Q: The target is a protein-tyrosine-phosphatase from Dinophyceae, possibly a single domain of it.

Target sequence: MLSWCKRACFEDDGVHYLRVPVRDEQGADLLTHLGDAVDFIDSALAAGGVVLVHCKHGQSRSASVVAAWLMKANGWNPQQSLAHLKHCRPRVSPNCGFLRQLELFYESLS

Starting nanobody, numbered sequentially along the chain: QVQLQESGGGSVQPGGSLTLSCAASGYTSYIIMFGWFRQAPGKENEGVAAIYAGRGSATYADSVKGRFTISRDNAKDTVYLRMNSLKPEDTAIYYCASFHLNVDTYAFFGYWGQGTQVTVSS

This is the structural model for those sequences.
Amino acid sequence: MLSWCKRACFEDDGVHYLRVPVRDEQGADLLTHLGDAVDFIDSALAAGGVVLVHCKHGQSRSASVVAAWLMKANGWNPQQSLAHLKHCRPRVSPNCGFLRQLELFYESLS
Amino acid sequence: QVQLQESGGGSVQPGGSLTLSCAASGYTSYIIMFGWFRQAPGKENEGVAAIYAGRGSATYADSVKGRFTISRDNAKDTVYLRMNSLKPEDTAIYYCASFHLNVDTYAFFGYWGQGTQVTVSS
Repeated sequence: MLSWCKRACFEDDGVHYLRVPVRDEQGADLLTHLGDAVDFIDSALAAGGVVLVHCKHGQSRSASVVAAWLMKANGWNPQQSLAHLKHCRPRVSPNCGFLRQLELFYESLS
Repeated sequence: QVQLQESGGGSVQPGGSLTLSCAASGYTSYIIMFGWFRQAPGKENEGVAAIYAGRGSATYADSVKGRFTISRDNAKDTVYLRMNSLKPEDTAIYYCASFHLNVDTYAFFGYWGQGTQVTVSS
């Protein structure tokens, strides 16, 4: 069966990829990937790269990864981080399992 | 658009200290992280230090840990790199960068300064 989650990736040649193979389902385990995904973004920016985070619709999986990064970077809680994304992308709607996992990730940062 | 201006570069002897400054202007309220990078002759760009714009936590390259400190002035959009115990291998052009998130595309990208030369001569 084909994966629903698109990989975080860079430009061609010298491009580094991180695949987060998680379905957009309440029971899917995103949490174990969030630390690596945030570190991937940080490492890529530290190397002077451009990072693109994407999934099929940009509403749940990729939004959850970006929110997790904002929680680490800005010290925002999950609600503040998602509100920021929703202001620009009104269709942002992580599933409720991912919302729970974002709360757990936030707790691990403090 | 963000404009970045580095200053504070120069020549020092090994073991010496310098502090670099980077002043940001323009649309600075969207900056999510600042970074310092360096490029030595014939080498690729190397990330040196980064500081998150929100809580101000910092990360460092292994080669500079314990010697360099990145900080941010809360009253200004100015980022500093305090460099202590400088070595000849720290000789490079040092670049400041600001990083932004485009929420419409989930793209993280940066604006870069023009660079400032640091020379550590034995």

A: Every structure and binding outcome discussed here comes from computational prediction rather than measurement.

Q: In the binder's CDR3, Leu101 packs against target Val66 and Leu70. Binder Phe108 lies against target Ile41, Leu45, Val51, Val53, Val66 and Trp69, with a backbone hydrogen bond to Val51. Which way does L101F/F108K move binding?

A: Predicted binding deteriorates, and no reliable pose emerges. Putting a charged lysine into such a hydrophobic pocket is probably costly, though the bulkier residue at 101 may contribute. The starting design remains the baseline.

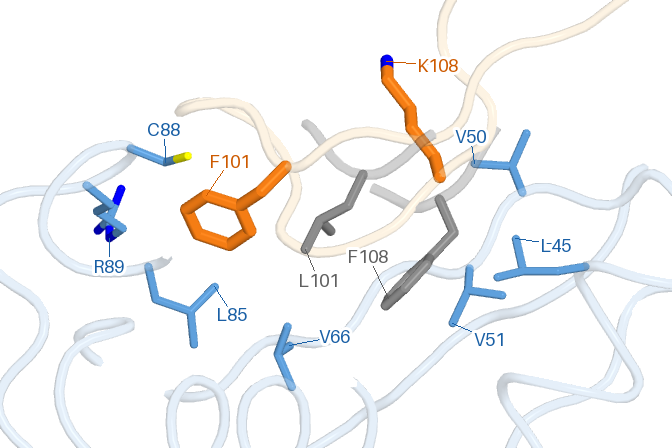
L101F/F108K near target Leu45, Val51, Val66 and Leu85, with old side chains in gray, new ones in orange and target residues in blue. Dashes in these pictures mark polar contacts in a single prediction; the discussion ignores those that don't recur across predictions.

Q: Binder Tyr30, in CDR1, has no stable contact with the target. Is Y30D a help, a hindrance or neither?

A: A help, by prediction, and it becomes the baseline. Asp30 makes no stable contact either, so the interface does not explain the gain.

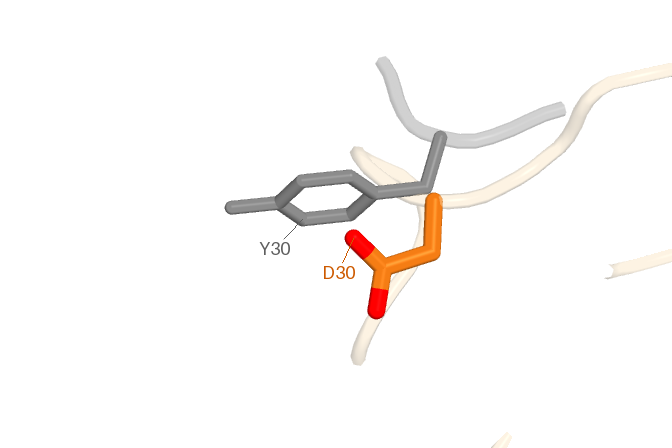
Y30D, with no target residue near enough to draw.

Q: Binder Arg55, in CDR2, rests on target Asn74 and Gly75. In CDR3, Tyr106 touches target Val53, Gly58, Ser62, Ala63, Val66 and Arg89, hydrogen bonding to the backbones of Val53 and Gly58. Does R55K/Y106I gain or lose affinity?

A: It loses a great deal of predicted affinity, and its placement is uncertain. Lysine keeps the charge at 55, whereas isoleucine lacks tyrosine's ring, reach and hydroxyl. That makes 106 the likelier cause, although the two are not separated.

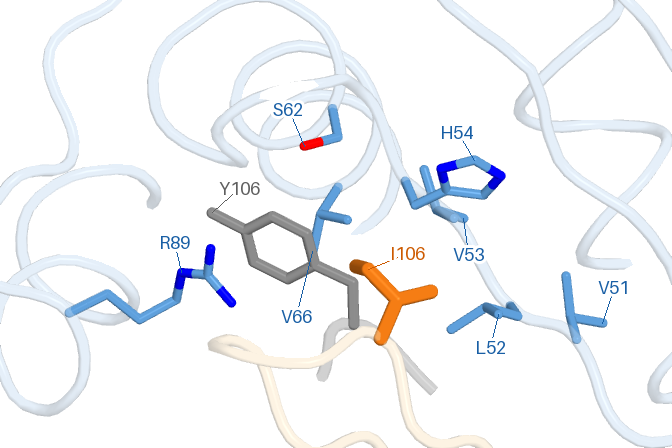
Y106I, overlaid on the earlier design's pose, near target Val53, Ser62, Val66 and Arg89.

Q: G54K/Y106R changes that same tyrosine along with binder Gly54, which grazes target Asn74 from CDR2. Where does it stand against the baseline?

A: Far behind in predicted binding, with no dependable pose. Arginine would bring positive charge among the target's valines and close to its Arg89, a plausible mismatch. The lysine's share cannot be read from this pair.

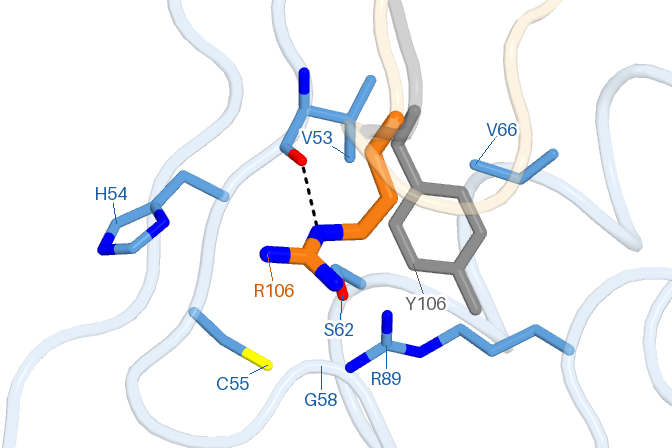
Y106R beside target Val53, Gly58, Ser62, Val66 and Arg89.

Q: Binder Phe99, in CDR3, packs against target Leu45. F99Y/Y106F adds a hydroxyl there and removes the one on Tyr106, which reaches target Gly58. Does that reduce the binder's hold?

A: Yes, the modelled hold is reduced. Tyr99 gains a hydrogen bond to the backbone of target Leu45. Phe106 keeps most of the packing but loses Gly58, hydrogen bond included, and binder Leu101 leaves target Leu70. The hydroxyl seems more useful at 106, though either substitution could be responsible.

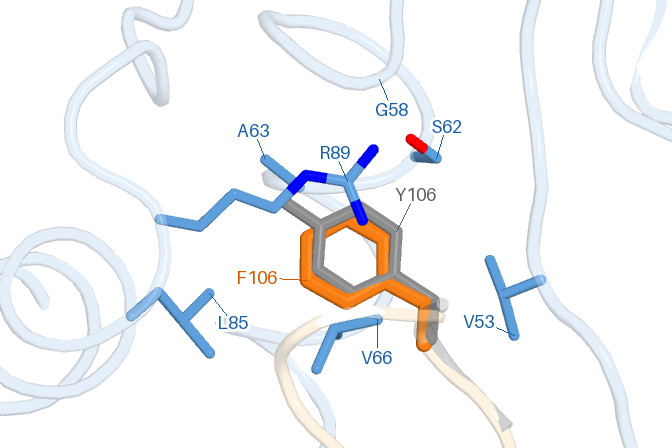
Y106F among target Val53, Gly58, Ser62, Ala63, Val66 and Arg89.

Q: Binder Tyr52, in CDR2, hydrogen bonds to target Asp42 and packs on Trp69 and Ala73, while binder Phe108 fills its hydrophobic pocket. With Y52I/F108V, does the binder hold on any differently?

A: Yes, it is predicted to lose much of its hold, and the pose is unresolved. Isoleucine cannot make the side-chain bond to Asp42, and valine is probably too small to span the pocket. Both losses may matter.

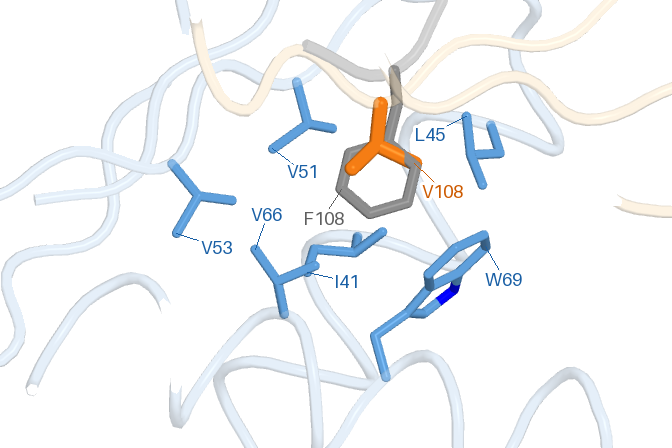
F108V facing target Ile41, Leu45, Val51, Val53, Val66 and Trp69.

Q: Y106R alone replaces the binder's ring between target Val53, Val66 and Arg89. In which direction does binding go?

A: Sharply downward in the prediction, with no trustworthy pose. This substitution is therefore enough for a large loss without G54K. The site seems to suit a neutral aromatic ring much better than a flexible, positive chain.

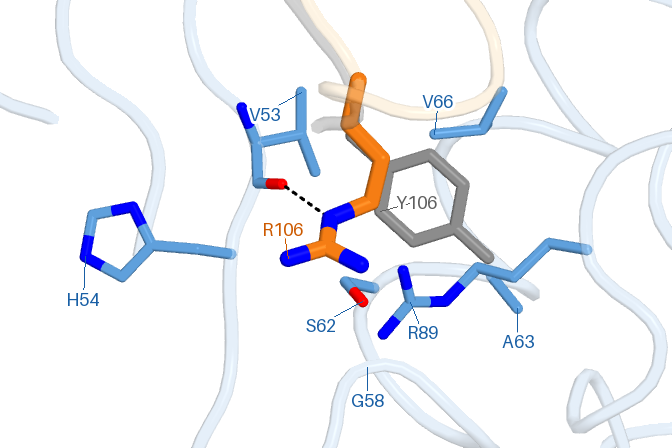
Y106R near target Val53, Gly58, Ala63, Val66 and Arg89.

Q: Binder Phe109, in CDR3, packs only against target Val50. What is the verdict on F109M?

A: Neither help nor hindrance is predicted, so the baseline keeps Phe109. Methionine only brushes Val50, suggesting that close aromatic packing here adds little.

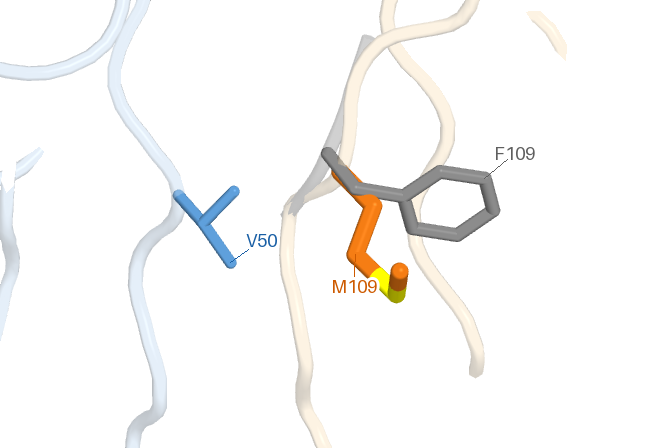
F109M next to target Val50.

Q: Binder Ile32, in CDR1, rests on target Trp69, and Thr105, in CDR3, lightly touches target Leu52, Val53 and Arg89. Does I32L/T105I gain or lose affinity?

A: It gains predicted affinity and becomes the baseline, retaining Y30D. Leu32 reaches target Leu70 as well as Trp69, Ile105 stays in light contact, and binder Phe108 loses target Val53. Leucine's shape or the greater hydrophobicity at 105 could help, but neither is isolated.

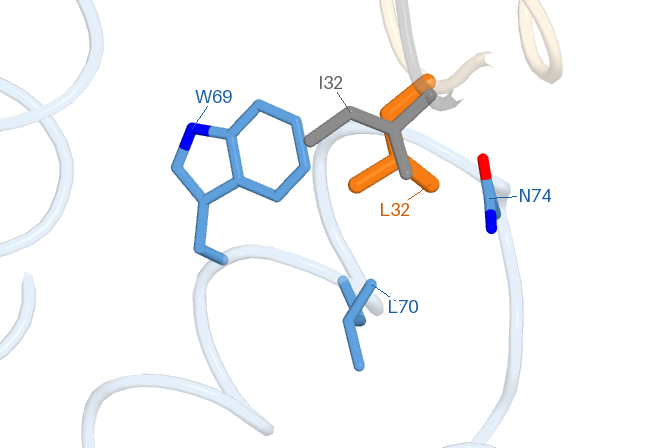
I32L near target Trp69, Leu70 and Asn74.

Q: Binder Arg55 now packs along target Ala73, Asn74 and Gly75, with a backbone bond to Ala73. Binder Phe99 touches target Leu45 and Gly48. Where does R55G/F99E stand?

A: Far behind the baseline in the model, without a reliable pose. Glycine removes the side-chain packing at 55 and glutamate puts a charge against Leu45, so either could account for it.

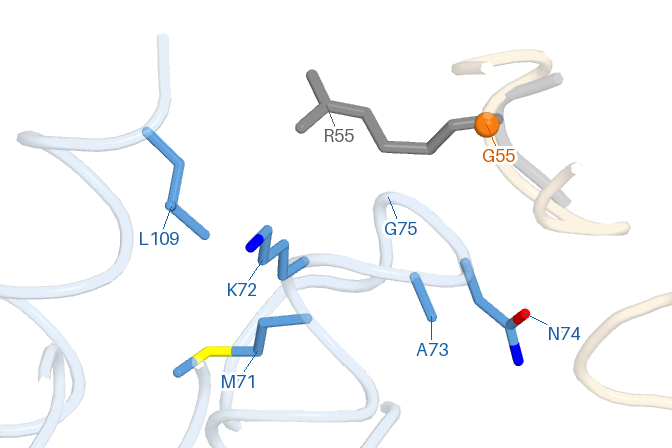
R55G, overlaid on the earlier design's pose, near target Lys72, Ala73, Asn74 and Gly75.

Q: Binder Leu101 touches target Val66. Its CDR3 neighbor Val103 packs on target Leu85, Cys88 and Arg89, and bonds to Arg89 through its backbone. Does L101M/V103E weaken the hold?

A: Yes, the computed hold is weaker. Met101 adds target Leu70, which binder Leu32 loses. Glu103 hydrogen bonds to target His84 and keeps Cys88, but gives up Leu85 and Arg89. The new polar bond probably does not repay that loss, although methionine may share the blame.

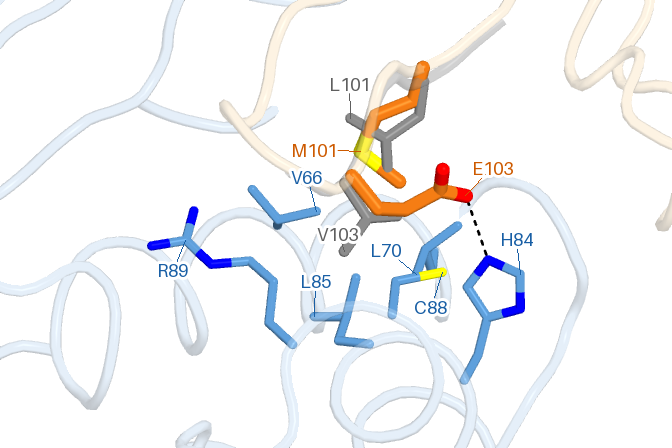
L101M/V103E with target Val66, Leu70, His84, Leu85, Cys88 and Arg89.

Q: Binder Tyr52 still bonds to target Asp42 and packs on Trp69 and Ala73, while binder Gly54 skims target Ala73 and Asn74. Does Y52K/G54R change the hold?

A: Yes, it is predicted to hold on better, and it becomes the baseline. Lys52 forms a salt bridge with Asp42 and keeps Ala73, while Arg54 packs on target Asn74 and Trp76. Charge pairing and added surface plausibly outweigh the losses: Trp69 at position 52, Leu70 at 32, and binder Arg55's backbone bond to Ala73. The credit belongs to the pair.

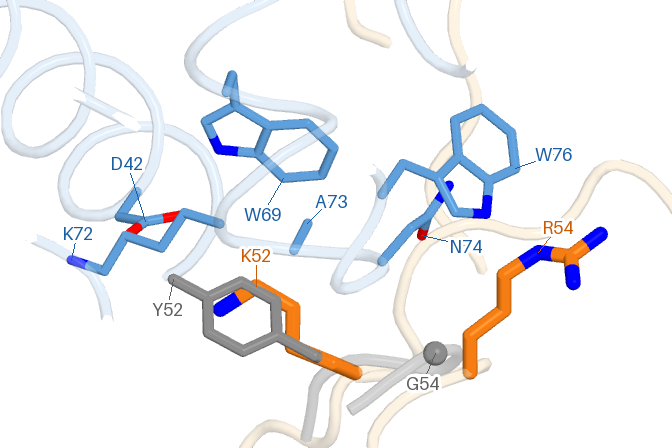
Y52K/G54R near target Asp42, Trp69, Ala73, Asn74 and Trp76.

Q: Binder Phe108 sits against target Ile41, Leu45, Val51 and Trp69, and binder Phe109 against target Val50. Which way does binding go with F108A/F109Y?

A: Predicted binding deteriorates greatly, and no pose is convincing. Alanine would leave the pocket largely empty. Since 109 tolerates methionine, the missing ring at 108 is the stronger suspect.

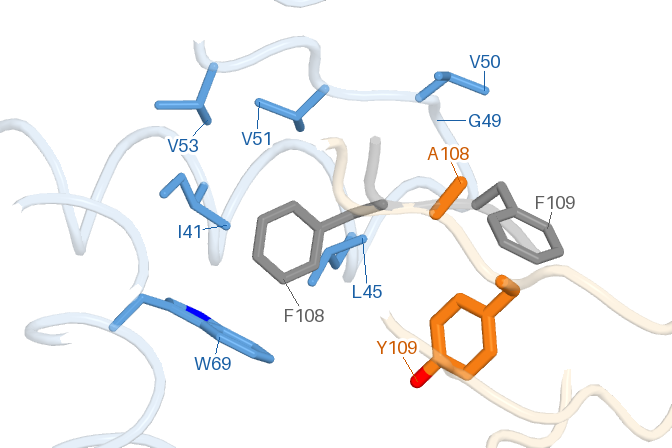
F108A/F109Y near target Ile41, Leu45, Val50, Val51 and Trp69.

Q: Binder Ala107, in CDR3, makes only glancing contact with target Val51 and Leu52. Is A107F a help or a hindrance?

A: A large hindrance, as modelled, and the pose shifts. Phe107 enters the pocket that Phe108 occupies in the baseline and bonds to the backbone of target Val51. Binder Ile105 gains a backbone bond to target Val53, Tyr106 meets target Leu52, and Phe99 meets target Trp69. The loop appears to slip by one residue. Meanwhile, framework Phe37 loses target Ala46 and Ala47, and binder Arg55 loses its bond to target Lys72. The new contacts apparently come at the expense of the overall fit.

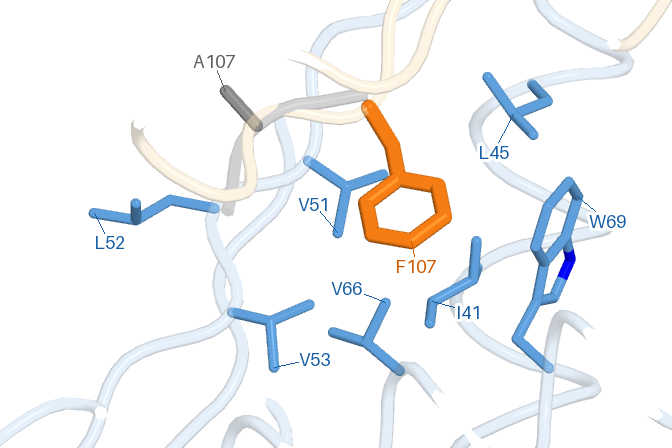
A107F among target Ile41, Leu45, Val51, Val53, Val66 and Trp69.

Q: Binder Asp104, in CDR3, hydrogen bonds to target Arg89 through its backbone. Does D104S gain or lose affinity?

A: Neither, by prediction, and Asp104 stays. Serine makes the same backbone bond, so the negative charge seems dispensable.

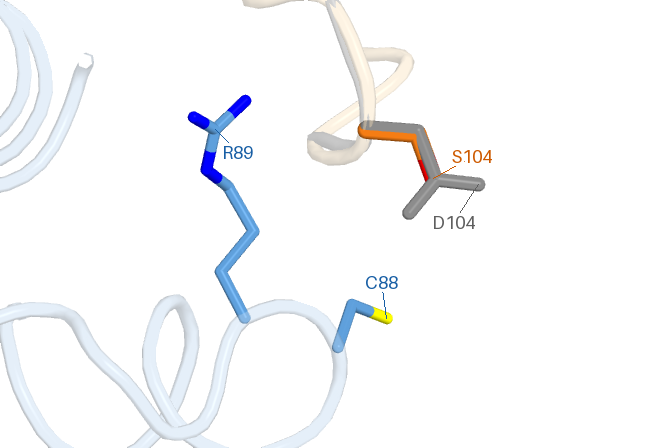
D104S beside target Cys88 and Arg89.

Q: Binder Leu32 rests on target Trp69, and Ile105 grazes target Leu52, Val53 and Arg89. Where does L32I/I105L stand?

A: About level in predicted binding, so the baseline is unchanged. Ile32 keeps Trp69, and Leu105 lightly touches Val53 and Arg89. Binder Leu101 regains target Leu70 and Tyr106 adds a hydrogen bond to Arg89, while framework Glu44 loses its salt bridge to target Lys6. Both positions seem to accept either isomer, which suggests that leucine at 32 is not essential to the earlier gain.

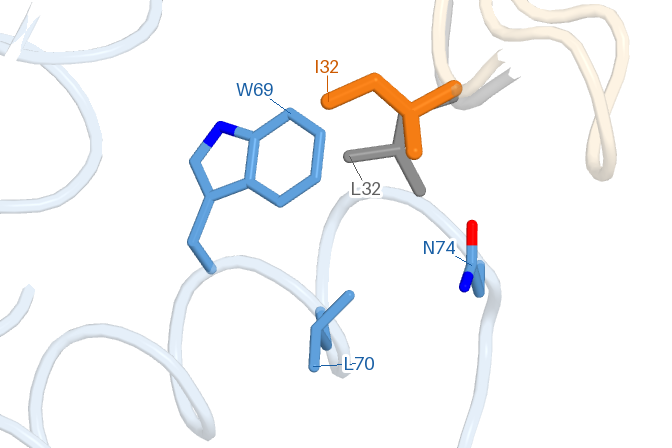
L32I near target Trp69, Leu70 and Asn74.

Q: Binder Tyr106 keeps its original contacts and also touches target Leu85, while binder Phe109 still covers target Val50. Does Y106H/F109G reduce the hold?

A: Yes, the predicted hold is greatly reduced, and the pose cannot be trusted. Histidine is smaller and more polar than tyrosine and probably fills the site poorly. Glycine may also loosen the loop.

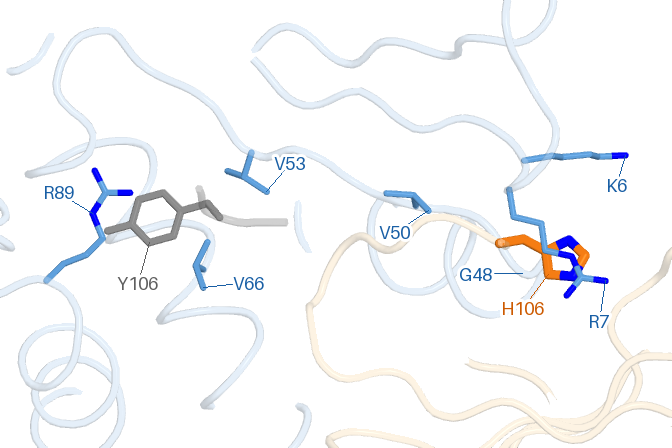
Y106H, overlaid on the earlier design's pose, with target Val53, Val66 and Arg89 among the residues drawn.

Q: Which design is best overall?

A: The one carrying Y30D/I32L/Y52K/G54R/T105I. It is predicted to bind far better than the start, with a confidently modelled interface.

Final sequence: QVQLQESGGGSVQPGGSLTLSCAASGYTSDILMFGWFRQAPGKENEGVAAIKARRGSATYADSVKGRFTISRDNAKDTVYLRMNSLKPEDTAIYYCASFHLNVDIYAFFGYWGQGTQVTVSS

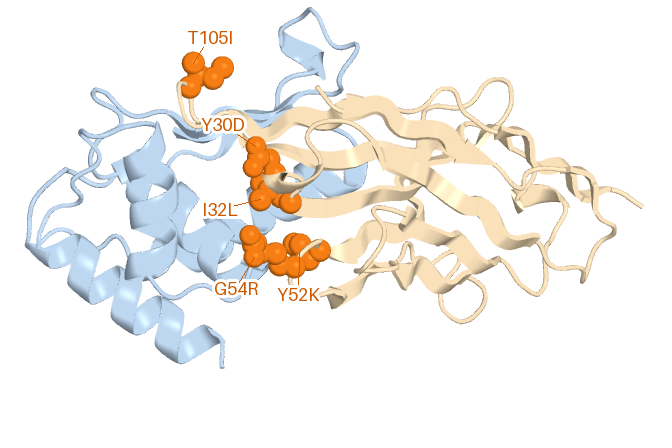
The final complex, with the target in pale blue, the binder in pale orange and side chains that differ from the start as orange spheres.

Q: What does this target want from a binder?

A: The predictions favor two aromatic anchors in CDR3, both with backbone bonds to the target strand containing Val51 and Val53. Tyr106 fills the site by target Val66 and Arg89 and hydrogen bonds to Gly58. Phe108 fills the pocket of target Ile41, Leu45, Val51 and Trp69. Every variant replacing either fares worse, though only Y106R does so without a second substitution.

Around them, the predictions favor hydrophobic side chains at binder positions 32, 99, 101 and 103, and perhaps 105. In CDR2 they favor Lys52 facing target Asp42, together with Arg54 against target Asn74 and Trp76. Asp30 helps for reasons the contacts do not reveal, while 104 accepts serine and 109 methionine.

The modelled results argue against charges on the hydrophobic patches, smaller side chains at the anchors, and a bulky ring at 107, where alanine seems to keep the loop in register.